Mutations in a minibinder against Shewanella peptide deformylase

The starting design is a 65-residue minibinder that rests two helices against its target, peptide deformylase from Shewanella, and extends a C-terminal tail along the enzyme. All structures and outcomes described here come from computation, and none from experiment.

Target sequence: MPASDIMTIAQSGEAILNRQAQAVISFDPALVQLTENMIATMTAANGVGIAAPQVFSDLAVFIMHSRSNDRYPNAPETSATVVINPRIIAYSDEMELGSEGCLSIAERRVDVLRHKTINVQYQSLSGEVIKQQLSDFVARIFQHEFDHLQGITLLERITMADQTASQAGNQEISTEQNQQNQHTQGAVE

Starting binder sequence: EPFDERAYKRAGRNYSAAHKEYMRNLGSEDFRRARREFLRALREYQRAFRLKKKKYGDPYADYIF

The binder's first helix lies near target residues Asp93 to Met95, and its second crosses the strands carrying Leu97, Asp111 and Leu113. The tail, Asp58 to Phe65, runs past the target's Arg71 and Tyr72 and ends beside His144. Each design is compared with the incumbent, the best so far, which is initially the starting binder.

F49V changes a phenylalanine in the binder's second helix that packs against the target's Leu97, Gly98 and Asp111. Relative to the incumbent, it is likely to be highly detrimental to binding. The variant has no reliable pose. Valine may be too short to cover the strand surface exposed at Gly98, which has no side chain.

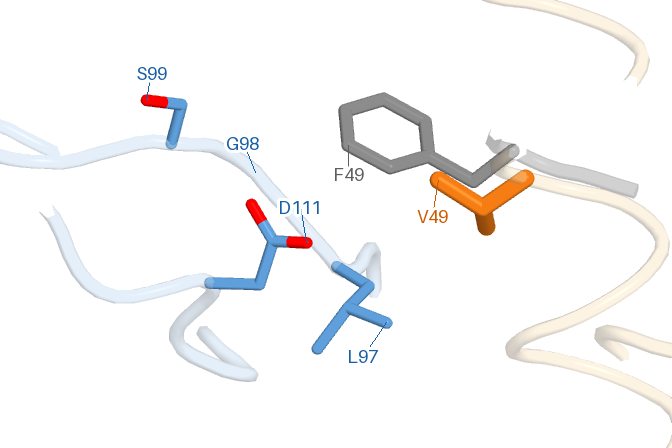
F49V, with the old side chain in gray, the new one in orange and target residues Leu97, Gly98, Ser99 and Asp111 in blue. Here and below, any dashes link polar atoms that lie close in one sampled model; some don't hold up in repeat predictions, and the text doesn't count them.

F49S puts a small polar residue in place of the same ring over Leu97 and Gly98. For this variant, the interface is predicted to bind far worse. Again the placement is uncertain. Serine and valine differ in polarity, so their shared lack of a broad ring is the likelier cause.

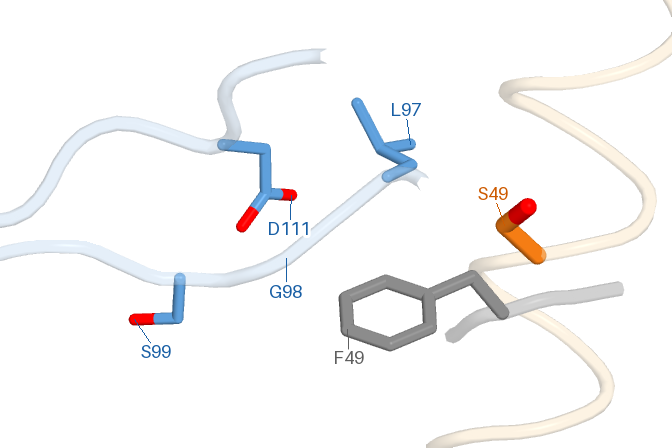
F49S beside target residues Leu97, Gly98, Ser99 and Asp111.

D62G removes a tail aspartate that forms a salt bridge with the target's Arg71. The binder bearing it is predicted to underperform the incumbent by a wide margin. No dependable pose emerges, perhaps because glycine both gives up the charge pair and loosens the tail.

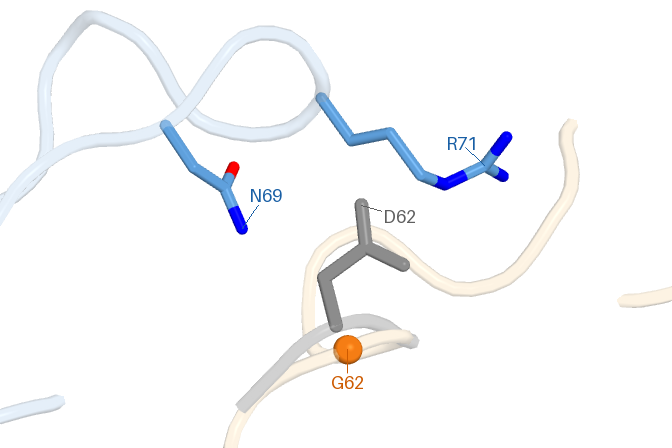
D62G with the target's Asn69 and Arg71.

Y63Q replaces a tail tyrosine that lies against the target's Val48, Arg67, Asn69, Tyr72 and Phe137 and hydrogen-bonds to the Arg67 backbone. The mutation is likely to harm binding severely, and the complex cannot be modelled with confidence. Glutamine can form hydrogen bonds but probably cannot replace the ring's packing.

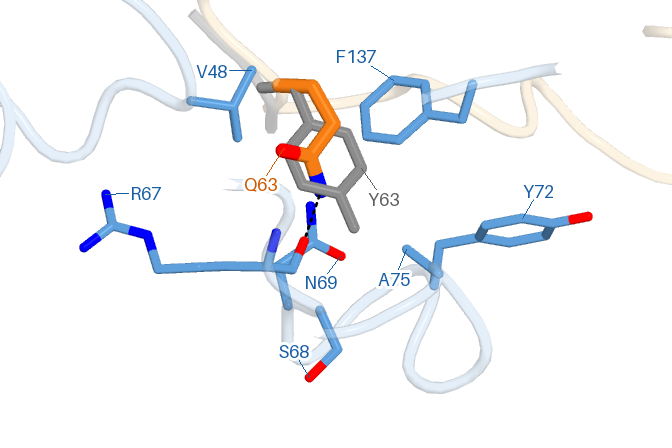
Y63Q among target residues Val48, Arg67, Asn69, Tyr72 and Phe137.

F65T alters the binder's terminal residue, which nestles among the target's Val48, Glu100, Phe137, Arg140, Ile141 and His144 and makes backbone hydrogen bonds to Gly101 and His144. The interface is predicted to bind much worse, with no settled pose. Threonine would presumably leave much of this pocket empty.

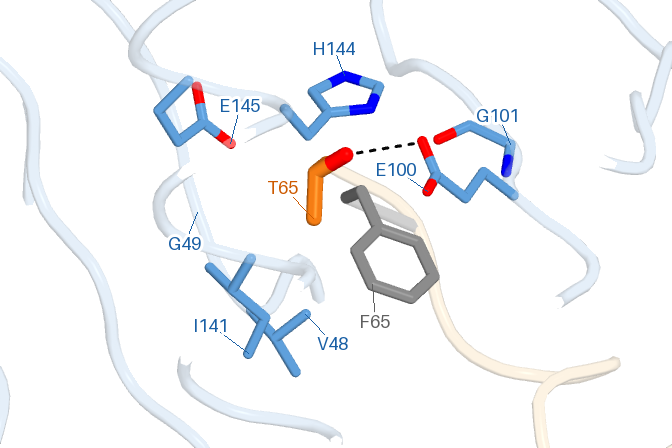
F65T with the target's Val48, Glu100, Ile141 and His144.

K53A removes a second-helix lysine that forms a salt bridge with the target's Asp111. This binder is expected to fall far behind the incumbent. Its position is unresolved, and the lost charge pair is a plausible cause.

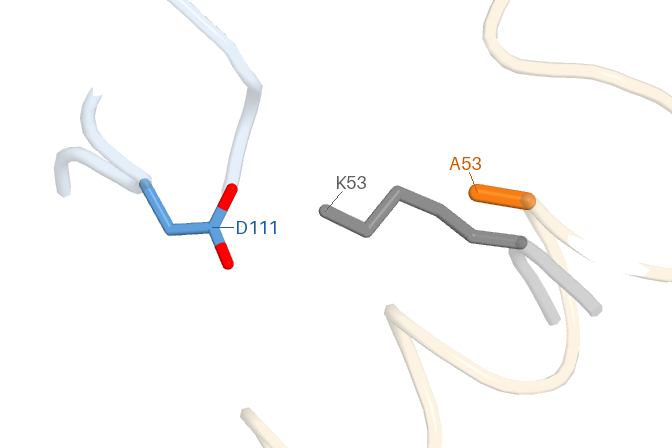
K53A opposite the target's Asp111.

F65Y adds a hydroxyl to the terminal ring that sits by the target's Phe137, Ile141 and His144. It is likely to be very damaging to binding. Without a trustworthy pose the reason is uncertain, but the pocket may lack room or a suitable partner for the hydroxyl.

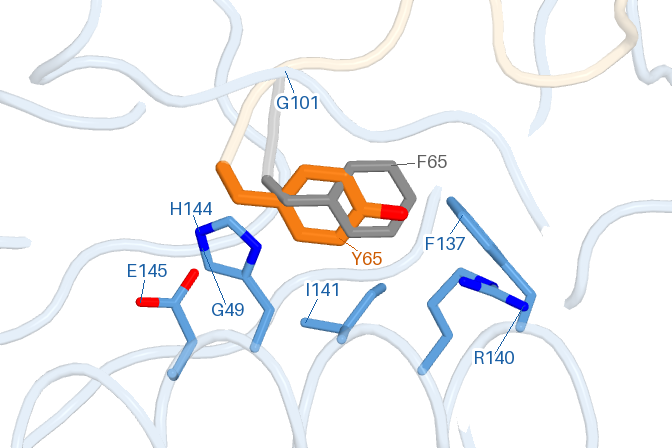
F65Y with the target's Phe137, Arg140, Ile141 and His144.

K53V exchanges the lysine paired with the target's Asp111 for a branched hydrophobic residue. The interface is predicted to bind worse, though the setback is smaller than with alanine. The pose is again doubtful, and neither replacement offers the aspartate a positive charge.

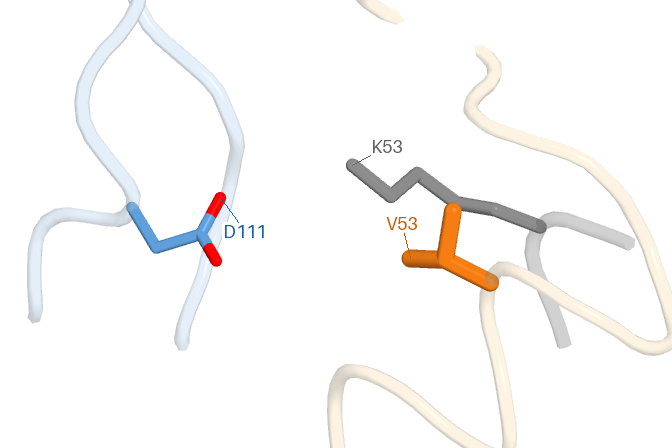
K53V opposite the target's Asp111.

F31D changes a second-helix phenylalanine that only grazes the target's Ile173. The binder bearing it is predicted to outperform the incumbent and takes its place, so later designs carry Asp31. The aspartate just brushes the target's Gln171, which does little to explain the gain. A charged residue may simply suit this peripheral position better than a greasy ring.

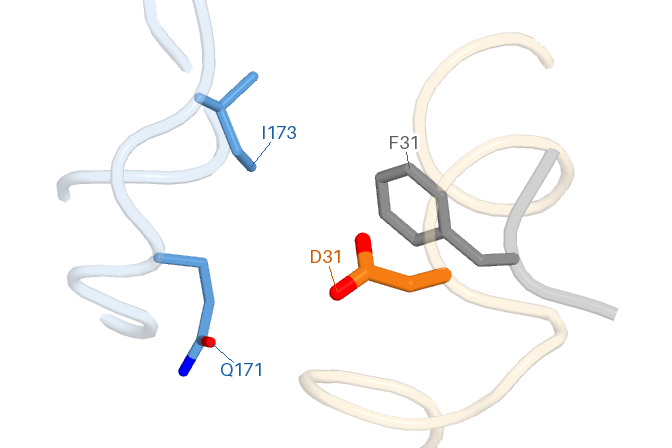
F31D near the target's Gln171 and Ile173.

D62P substitutes proline for the tail aspartate paired with the target's Arg71. It is likely to be strongly detrimental to binding. Proline makes only glancing contact with the target's Asn46 and Asn69, the salt bridge is gone, and the binder's Ala61 no longer packs on Arg71. Since both a rigid and a flexible replacement fare poorly, the missing charge seems the common cause.

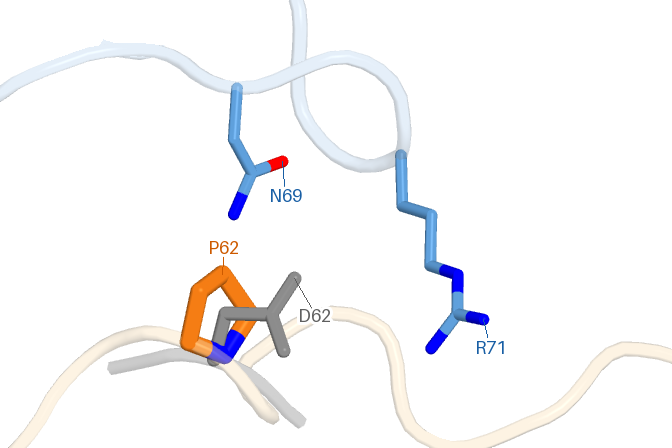
D62P with the target's Asn69 and Arg71.

D62G, now in the Asp31 background, again removes the salt-bridge partner of the target's Arg71. This interface is predicted to bind worse than the incumbent's. Glycine hardly reaches Asn69 and Arg71. The binder's Tyr63 gains a hydrogen bond to the Asn69 backbone, apparently too little to offset the lost charge pair.

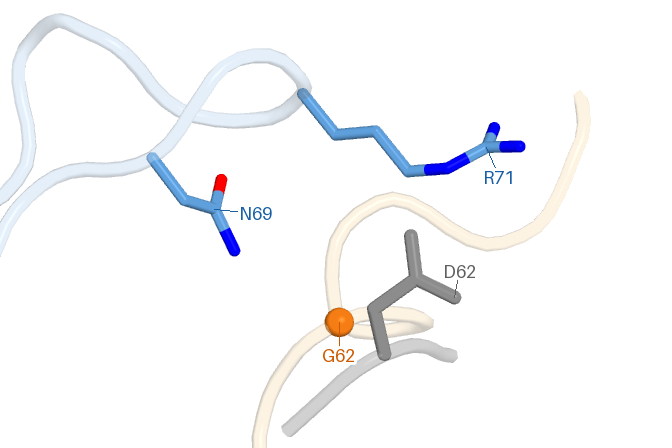
D62G in the Asp31 background, with the target's Asn69 and Arg71.

F65I puts an aliphatic side chain in place of the ring enclosed by the target's Val48, Phe137, Ile141 and their neighbours. This binder is predicted to trail the incumbent badly. Isoleucine keeps most of the contacts, including the backbone hydrogen bond with Gly101, but loses the packing on Phe137 and the hydrogen bond to His144. Taken with threonine and tyrosine, this suggests a pocket that selects for phenylalanine's particular shape.

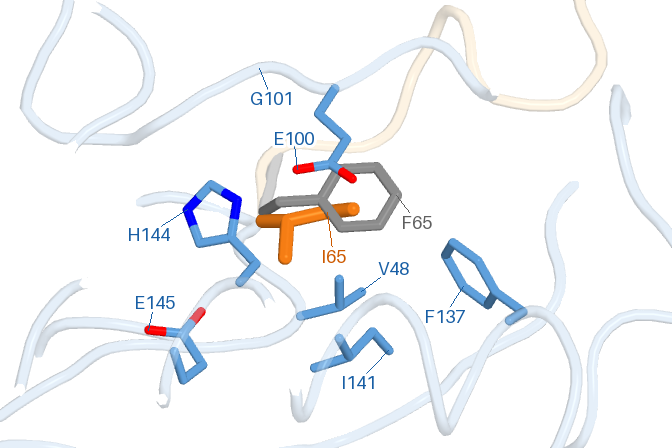
F65I among target residues Val48, Gly101, Phe137, Ile141 and His144.

Q46R changes a second-helix glutamine that, in the incumbent, makes only faint contact with the target's Leu97. It is likely to benefit binding, and the design becomes the incumbent, carrying Asp31 and Arg46. The arginine lightly touches the target's Leu97 and Ala161. No new salt bridge appears at this position, and the contacts leave the gain unexplained.

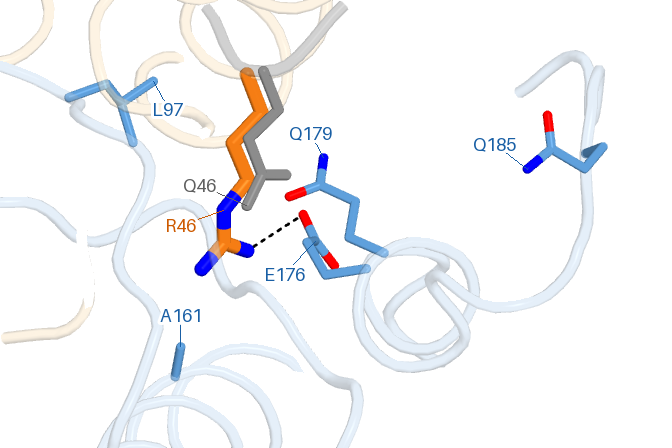
Q46R with the target's Leu97, Ala161, Glu176, Gln179 and Gln185.

Y63F removes the hydroxyl from the tail tyrosine that hydrogen-bonds to the target's Arg67 backbone. The interface is predicted to bind about as well as before, and the incumbent keeps Tyr63. Phenylalanine loses that bond but preserves the packing, adds contact with the target's Ser68 and retains the backbone hydrogen bond to Arg109. Set beside Y63Q, this implies that the ring matters more than the hydroxyl.

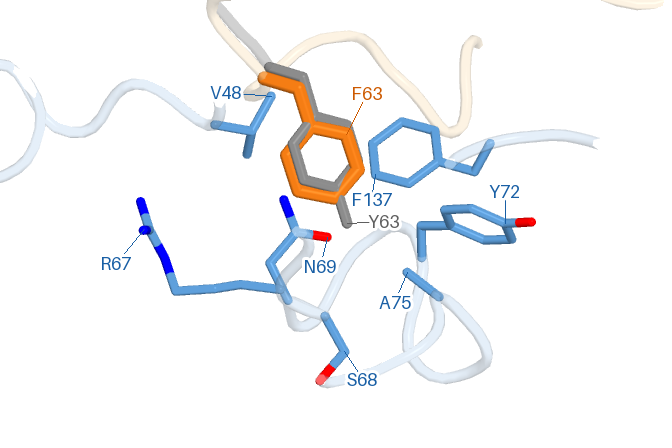
Y63F among target residues Val48, Arg67, Ser68, Tyr72 and Phe137.

K53E reverses the charge of the lysine paired with the target's Asp111. The binder bearing it is expected to perform far below the incumbent. Glutamate sits close to the aspartate, so repulsion probably replaces attraction. Like alanine and valine, it points to a need for positive charge here.

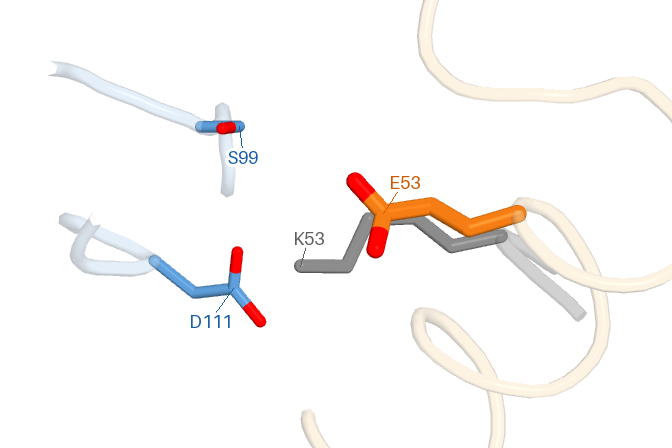
K53E with the target's Ser99 and Asp111.

Y15N shrinks a first-helix tyrosine that packs on the target's Met95 and Leu113. It is likely to improve binding relative to the incumbent and is retained. Asparagine keeps only the Leu113 contact, and the pose shifts. The binder's Arg35 gains a salt bridge with the target's Asp162 and its Phe38 reaches Leu113, while its Leu39 leaves Thr164. The smaller side chain may allow the helices to settle more favorably.

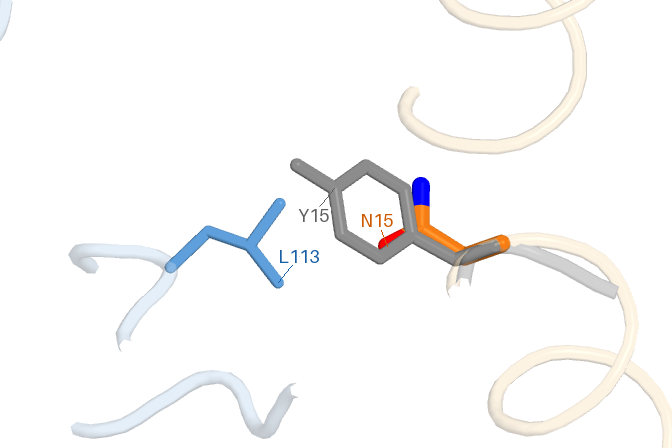
Y15N by the target's Leu113, with the old binder superimposed on the new pose.

The best design overall is Y15N/F31D/Q46R. It is predicted to bind far better than the starting design, and its interface is modelled with confidence.

Final binder sequence: EPFDERAYKRAGRNNSAAHKEYMRNLGSEDDRRARREFLRALREYRRAFRLKKKKYGDPYADYIF

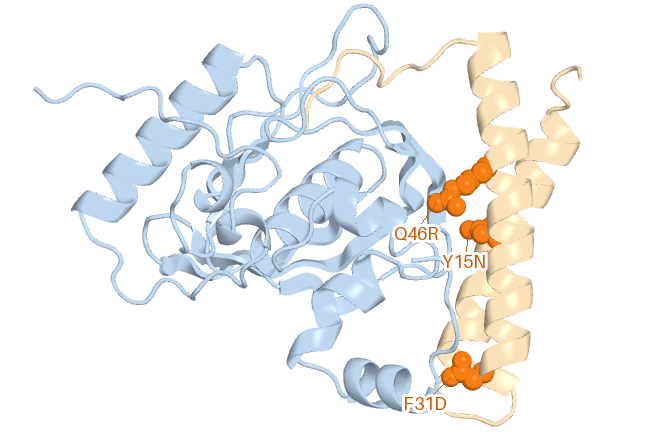
The final complex, with the target in pale blue, the binder in pale orange and the mutated side chains as orange spheres.

The predictions favor a binder that keeps its ring and charge anchors. These are phenylalanine at binder position 65 in the pocket by the target's Phe137 and His144, tyrosine or phenylalanine at 63 against Val48 and Tyr72, and phenylalanine at 49 over Leu97 and Gly98. Two salt bridges complete the set, from binder Lys53 to target Asp111 and from binder Asp62 to target Arg71. The binder's Tyr45, Tyr60 and Ile64 also contact the target, but their importance is untested.

The predicted gains lie away from these anchors, with asparagine at binder position 15, aspartate at 31 and arginine at 46. The predictions argue against replacing the anchoring rings with smaller side chains, adding a hydroxyl at 65, removing either charge pair, or placing an acid opposite the target's Asp111.